# Reviewing a minibinder for a Chloroflexota glycosyltransferase

The starting design is a 70-residue minibinder that lays its four strands against a largely helical surface of a glycosyltransferase family 1 protein from Chloroflexota.

Target sequence: MPERYFLFIGTLQPRKNIARIAQAYTKWRETHPHDETGLVLAGGKGWLFDARWVAGVDGVTLPGYIDDADKGALYAGALALVFPSLYEGFGFPVLEAMSCGTPVIASHTSSLPELVGDAGLLVDPFDVDAIADAMTQIADDDVLRQSLREKGLAQIKKFTWQRTAQQTWKALEETVDE

Starting binder sequence: MKKMTAKEARKIVLKILKEQGVEPEEIEVSSSSVPFITFFLFKVKSKKGEKYIVVIVDEDGEYGVMMLKA

The two are predicted to dock like this:
Amino acid sequence: MPERYFLFIGTLQPRKNIARIAQAYTKWRETHPHDETGLVLAGGKGWLFDARWVAGVDGVTLPGYIDDADKGALYAGALALVFPSLYEGFGFPVLEAMSCGTPVIASHTSSLPELVGDAGLLVDPFDVDAIADAMTQIADDDVLRQSLREKGLAQIKKFTWQRTAQQTWKALEETVDE
Amino acid sequence: MKKMTAKEARKIVLKILKEQGVEPEEIEVSSSSVPFITFFLFKVKSKKGEKYIVVIVDEDGEYGVMMLKA
Repeated sequence: MPERYFLFIGTLQPRKNIARIAQAYTKWRETHPHDETGLVLAGGKGWLFDARWVAGVDGVTLPGYIDDADKGALYAGALALVFPSLYEGFGFPVLEAMSCGTPVIASHTSSLPELVGDAGLLVDPFDVDAIADAMTQIADDDVLRQSLREKGLAQIKKFTWQRTAQQTWKALEETVDE
Repeated sequence: MKKMTAKEARKIVLKILKEQGVEPEEIEVSSSSVPFITFFLFKVKSKKGEKYIVVIVDEDGEYGVMMLKA
């Protein structure tokens, strides 16, 4: 594992847009030739995985499946989650990243804009330059990174937070119908 | 500490939908977690459209709920 890295988490499949993540990272590296920041593409290879997506891209690490117990450290060590999926999906990694204080670069599609709010950088997932520009903004601006961390944590707090274990358990026991 | 199950999270969601007057035609559930937090996602289809309801559960068993457009 590189010491400093951009992160993707999820099944490595076409709709997750792995090829454009790798292209954007290559473009980012061309403007940061002495920066050792890597790209970590975590997750299992899907049936339609294509090794050509990352062929010849220096600095890429493919660690495979990440156990839930290890995801917290993986997010916490990342400069940003890069999640420019082409099609809707809820995007659990976006929630996970925000809850761990990790900045997010996400697609402007589906539920992602509402989920992210102002706590991340929203990009057109078809625009490699936009993805690379977002990587640059986060890598080069410590103040922005800290701001996105704080906004991500605040976005998670927008949920109504209630004490529930005992109350939920009582409600389930008192249910007449199933 | 007992963790909330998907069944328990579903009962919370059904209660919320009833209070909002939403009659679900289909509910899909999935989950994910990091060490301190479990997320339950409910994609709810109804005549009024689709929405996501997210139940976030911390390590102490306290939870929050967020509703989003699908």

On the binder's first strand, Ser32 hydrogen-bonds to target Lys71 and Glu96, while Val34 rests against target Lys71, Tyr75, Glu96 and Cys100. Binder Phe39, Leu41, Tyr52 and Val54 cover a hydrophobic patch formed by target Phe90, Phe92 and Leu95, and the fourth strand runs past target Phe159 and Thr160.

All structures and outcomes here are computed, with a prediction model's assessment of the interface standing in for an assay. Each design adds mutations to the parent, the best binder so far.

## 1. Binder positions 30 and 65

With Ser30 to Lys and Val65 to Ser, the design ranks lower than the parent. Lys30, on the first strand, reaches target Phe92, which serine only grazed. Ser65, on the fourth, makes a backbone hydrogen bond to target Thr160. These gains do not explain the drop, though losing valine's preference for strands may contribute.

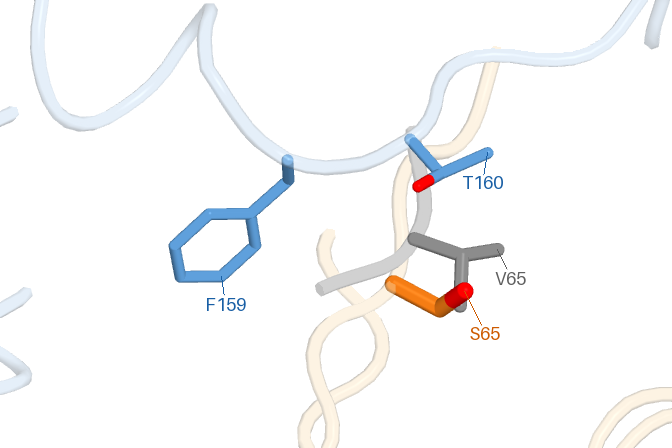
Val65 to Ser beside target Phe159 and Thr160, with the old side chain gray, the new one orange and target residues blue. In every panel, a dashed line is a polar contact in that particular model; the text counts only contacts that most of the models share.

## 2. Binder positions 24 and 56

Pro24 to Val and Ile56 to Ser leave predicted affinity about the same. Loop position 24 has no lasting target contact with either residue. On the third strand, Ser56 touches target Phe159 where isoleucine had no consistent partner, but binder Tyr63 loses target Thr164. The parent is kept.

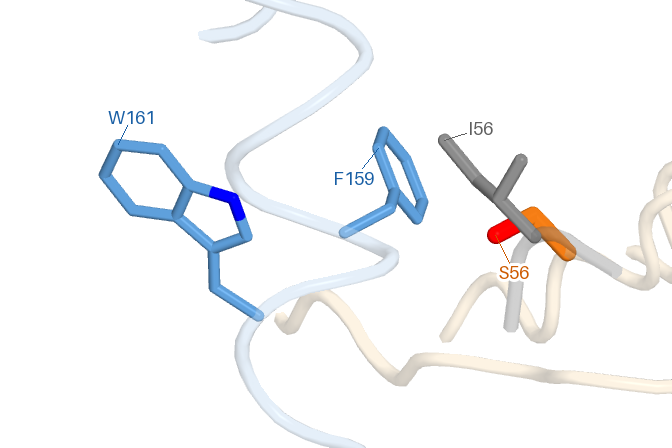
Ile56 to Ser, with target Phe159 and Trp161.

## 3. Binder positions 8 and 12

Combining Glu8 to Met with Ile12 to Ala scores about level with the parent. Both lie in the binder's helix, which gives up a contact with target Leu172 and a faint one with Thr168. These peripheral contacts appear to matter little.

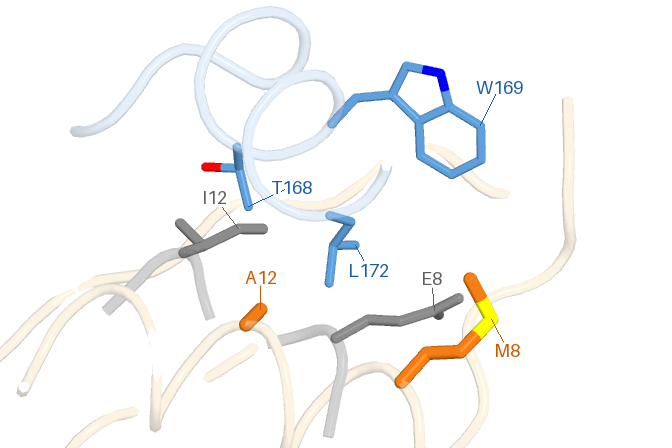
Glu8 to Met and Ile12 to Ala near target Thr168, Trp169 and Leu172.

## 4. Binder positions 37 and 43

Ile37 to Lys and Lys43 to His, both on the second strand, make little difference to the ranking. Lys37 lies against target Ser99, which isoleucine hardly reached, while position 43 stays clear of the target. The binder shifts, so that its Ile53 meets target Phe90 in place of Tyr52 and Val54. Contacts are traded without a net gain.

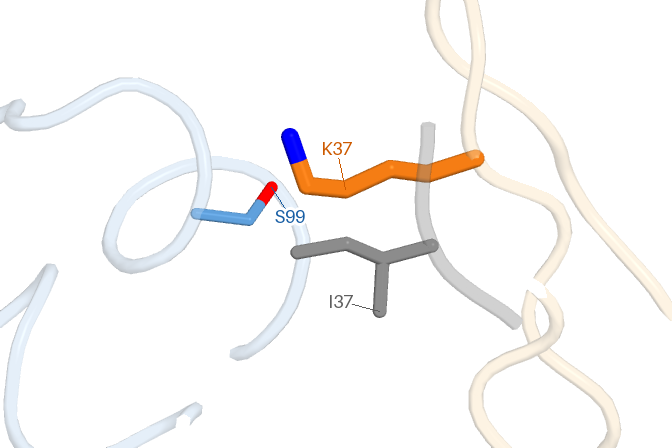
Ile37 to Lys next to target Ser99.

## 5. Binder positions 30 and 41

The design with Ser30 to Glu and Leu41 to Gly ranks higher and becomes the parent. Leu41, on the second strand, pressed against target Phe90 and Phe92, whereas glycine only brushes them. Glu30 now lies against both rings, presumably through its methylene groups. Removing the leucine may let the rings settle closer to the sheet, but this pair cannot separate the two mutations' effects.

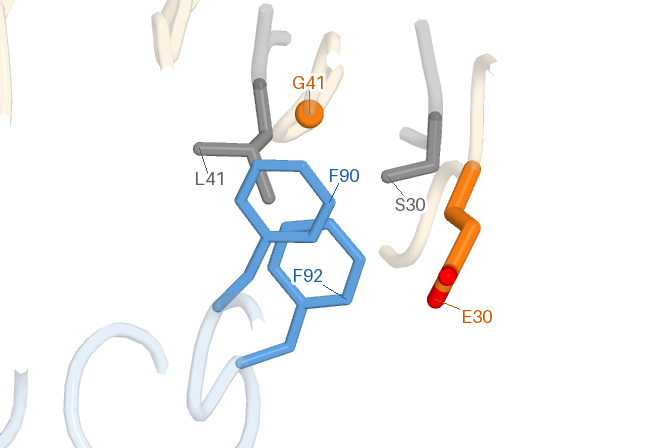
Leu41 to Gly and Ser30 to Glu at target Phe90 and Phe92.

## 6. Binder positions 30 and 54

Glu30 to Ser, paired with Val54 to Phe, gives much the same predicted affinity. Ser30 keeps both of glutamate's aromatic partners. On the third strand, Phe54 retains target Phe90 and exchanges Phe159 for Phe92, Leu95 and Leu115. The hydrophobic patch seems to accept a larger ring, and glutamate looks dispensable alongside it. Neither mutation is kept.

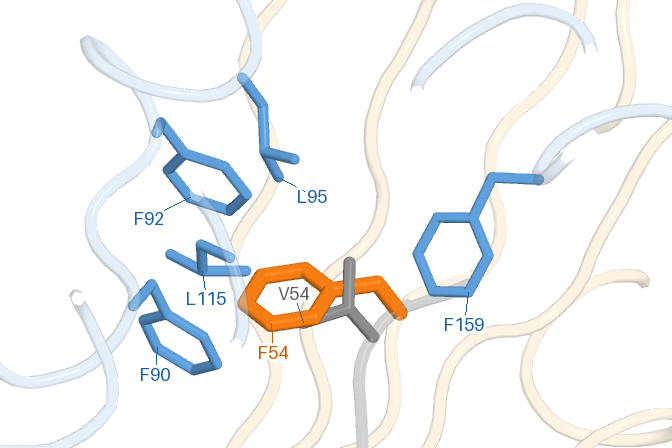
Val54 to Phe among target Phe90, Phe92, Leu95, Leu115 and Phe159.

## 7. Binder positions 1 and 30

Met1 to Lys with Glu30 to Pro is predicted to destabilize the complex. The first residue has no regular target contact in either form, and Pro30 still touches target Phe90 and Phe92. However, the binder moves, and its Leu68 and Lys69 both lose target Glu114. Proline lacks a backbone amide hydrogen and may distort the first strand.

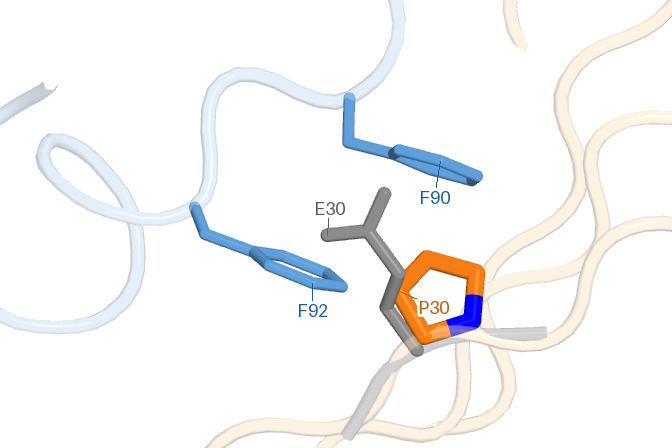
Glu30 to Pro by target Phe90 and Phe92, with the old binder laid onto the new pose.

## 8. Binder positions 31 and 58

After Ser31 to Tyr and Asp58 to Trp, the ranking is essentially unchanged. Tyr31, like serine, only skims target Phe92. Trp58 gives the third strand new contacts with target Ile156, Lys157 and Thr160, while binder Leu68 loses target Glu114. The extra aromatic surface brings no net benefit.

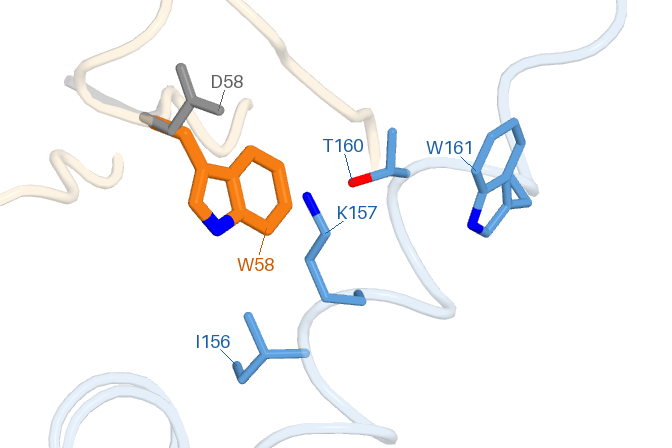
Asp58 to Trp beside target Ile156, Lys157, Thr160 and Trp161.

## 9. Binder positions 35 and 64

Pro35 to Asn and Gly64 to Leu together score below the parent. In the loop, proline's contact with target Ala69 gives way to faint ones with Gly72 and Cys100. On the fourth strand, glycine sat lightly against target Phe159, Thr160 and Trp161, whereas leucine meets Gln162. There may be too little room for a large side chain, although the loop mutation could also be responsible.

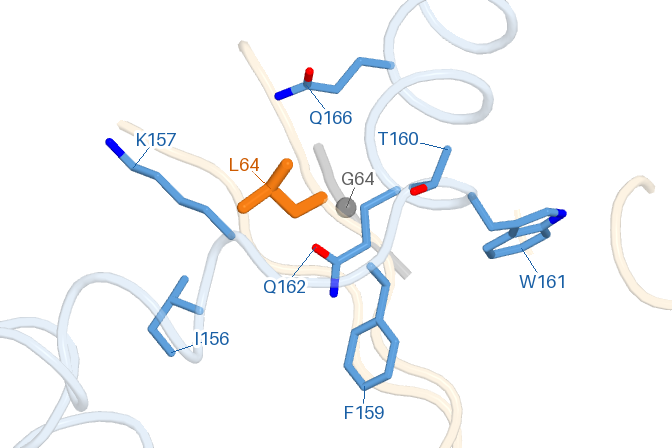
Gly64 to Leu near target Phe159, Thr160, Trp161 and Gln162.

## 10. Binder positions 15 and 32

With Lys15 to Tyr and Ser32 to Arg, predicted affinity is lower. Tyr15 gives the helix a new contact with target Lys170. Arg32 forfeits serine's hydrogen bonds to target Lys71 and Glu96 and brings a positive charge close to that lysine. Binder Ser33 also loses its bonds to target Asp68 and Lys71. Disruption of this polar network is the likely cost.

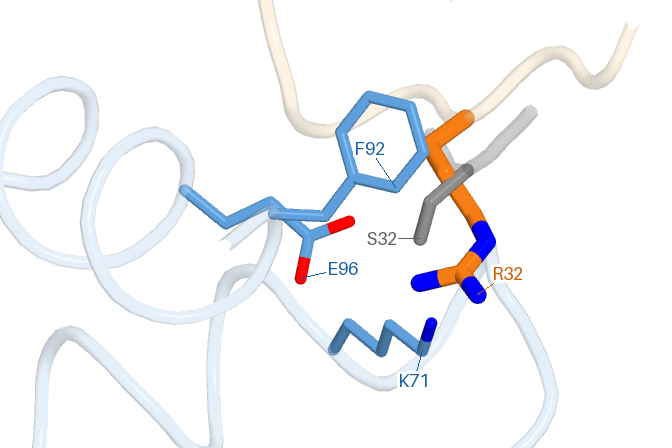
Ser32 to Arg, with target Lys71, Phe92 and Glu96.

## 11. Binder positions 43 and 68

The design carrying Lys43 to His and Leu68 to Ile ranks alongside the parent. Both residues at position 43 are only marginally in contact with target Phe90. On the fourth strand, Ile68 keeps target Leu115 and swaps Glu114 for Ser111, suggesting that either aliphatic shape fits.

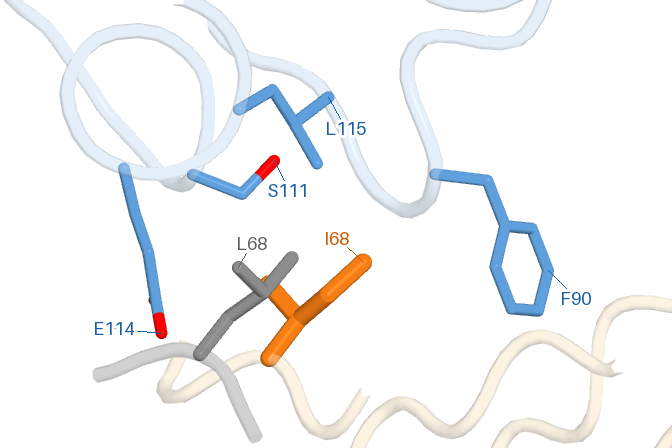
Leu68 to Ile near target Phe90, Ser111, Glu114 and Leu115.

## 12. Binder positions 43 and 64

Lys43 to Arg plus Gly64 to Ile scores far below the parent. Arg43 gains a firmer contact with target Phe90, and Ile64 meets target Ile156 instead of glycine's neighbors. The binder shifts: its Tyr52 leaves target Phe90, Ile56 leaves target Phe159, and Lys69 loses its backbone bond to target Glu114. Together with design 9, this suggests that bulk at position 64 obstructs close approach, though neither design isolates it.

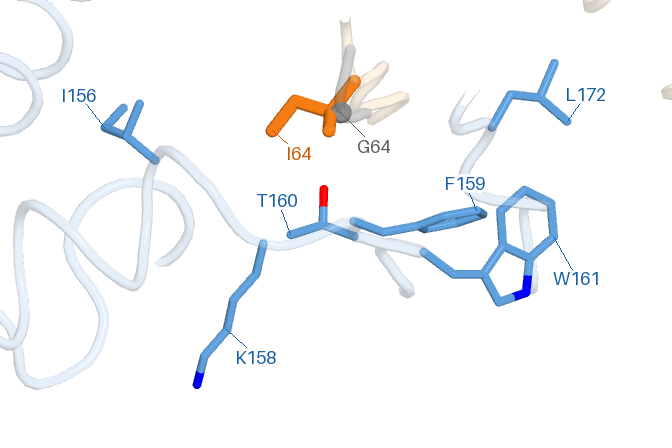
Gly64 to Ile beside target Ile156, Phe159, Thr160 and Trp161.

## 13. Binder positions 66 and 68

Met66 to Phe and Leu68 to Val, both on the fourth strand, leave the design roughly tied with the parent. Phe66 keeps target Phe159 and adds Leu95 and Leu115, while the shorter Val68 trades target Glu114 and Leu115 for Ser111. The binder repositions and its Lys69 loses the bond to target Glu114, so gains and losses may cancel.

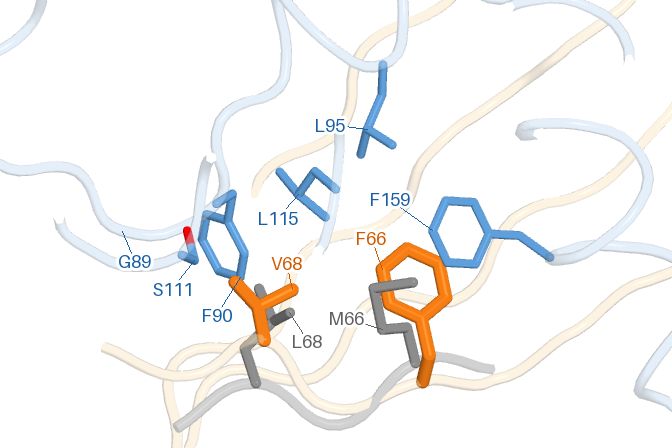
Met66 to Phe and Leu68 to Val near target Leu95, Ser111, Leu115 and Phe159, with the old binder laid onto the new pose.

## 14. Binder positions 40 and 62

The combination of Phe40 to Gly and Glu62 to Leu is inferior by the score. Position 40 hardly reaches target Phe92 in either form. On the fourth strand, Leu62 rests on target Trp161 and Arg163, replacing faint contacts with Trp161 and Thr164. Binder Ser33 loses its hydrogen bond to target Asp68. Phe40 may support the binder's own fold, but the contacts leave the cause unsettled.

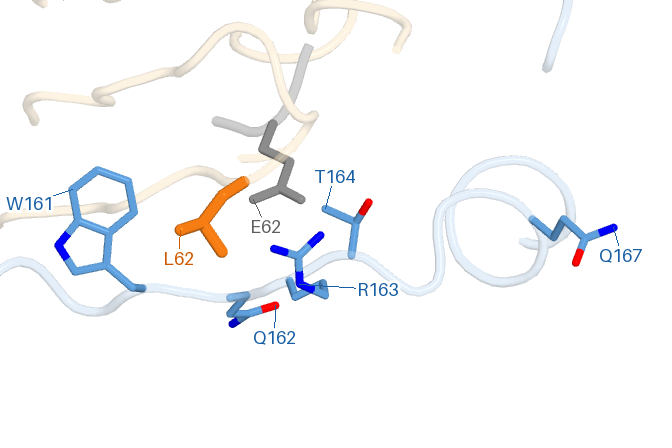
Glu62 to Leu beside target Trp161, Arg163 and Thr164.

## 15. Binder positions 41 and 56

Gly41 to Leu with Ile56 to Val ranks lower than the parent. Val56 preserves isoleucine's contacts with target Phe159 and Trp161. Leu41 again presses on target Phe90 and Phe92, and binder Glu30 loses Phe90. Since the mutation at 56 is conservative, this supports the inference that the rings need space at position 41.

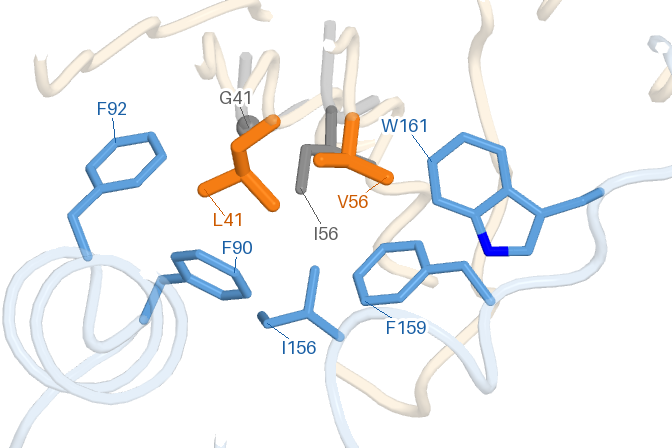
Ile56 to Val and Gly41 to Leu, with target Phe90, Phe92, Phe159 and Trp161.

## 16. Binder positions 34 and 37

Val34 to Ile and Ile37 to Arg are predicted to stabilize the complex, making this design the parent. Ile34 keeps target Lys71, Tyr75 and Glu96 but gives up Cys100. Arg37 lies against target Ser99 and hydrogen-bonds to it, which neither isoleucine nor the lysine of design 4 did. Binder Ser33 now only rests against target Asp68. Arginine's long reach and hydrogen-bond donors plausibly help, though Ile34 may share the credit.

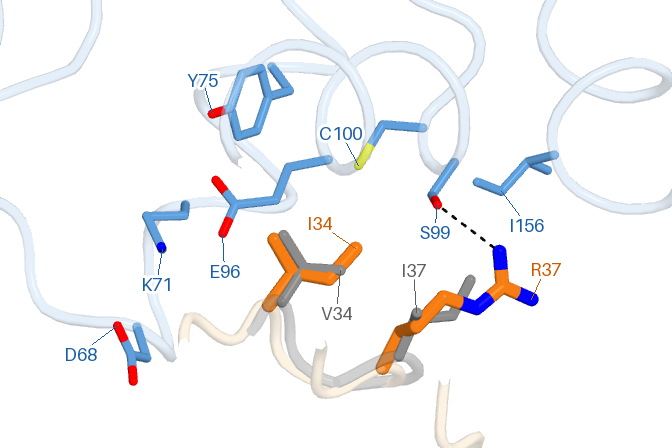
Val34 to Ile and Ile37 to Arg among target Lys71, Tyr75, Glu96, Ser99 and Cys100.

## 17. Binder positions 32 and 69

Predicted affinity is much lower with Ser32 to Met and Lys69 to Gln. Met32 contacts target Phe92, Pro93 and Glu96 but cannot replace serine's hydrogen bonds to Lys71 and Glu96. Near the binder's end, Gln69 keeps only a faint contact with target Glu114, where lysine made a backbone bond. Either loss could matter, but design 10 also points to position 32.

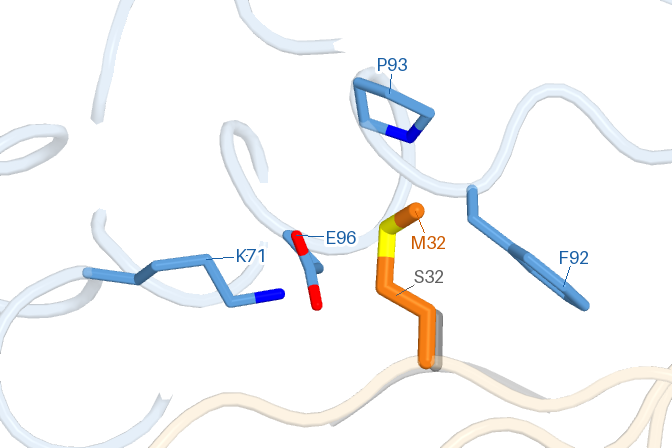
Ser32 to Met, with target Lys71, Phe92, Pro93 and Glu96.

## What this target wants from a binder

Design 16 is the best overall, ranking far above the start with a confidently predicted interface. It carries Ser30 to Glu, Val34 to Ile, Ile37 to Arg and Leu41 to Gly.

Final binder sequence: MKKMTAKEARKIVLKILKEQGVEPEEIEVESSSIPFRTFFGFKVKSKKGEKYIVVIVDEDGEYGVMMLKA

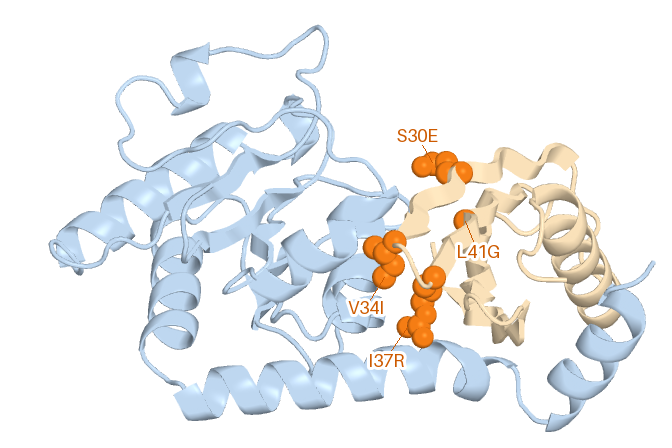
The final complex, with the target pale blue, the binder pale orange and side chains that differ from the start as orange spheres.

The predictions favor a sheet that covers target Phe90, Phe92 and Leu95 without crowding them. Binder Phe39, Tyr52 and Val54 supply hydrophobic surface, Glu30 lies alongside, and Gly41 appears to leave room. Binder Ile56 and Met66 cover target Phe159, with an aliphatic residue at 68 beside target Leu115.

Around this patch, they favor a small hydrogen-bonding serine at 32 for target Lys71 and Glu96, a branched hydrophobic residue at 34 for target Tyr75, and arginine at 37 for target Ser99. In the final model, binder Val65 and Lys69 add backbone bonds to target Thr160 and Glu114.

Because the mutations come in pairs, single-residue lessons remain inferences. The predictions argue against large side chains at binder positions 32, 41 and 64, positive charge beside target Lys71, proline at binder position 30, and possibly removing binder Phe40. Extra aromatic bulk at 54, 58 or 66 adds contacts, but none of those designs ranks above its parent.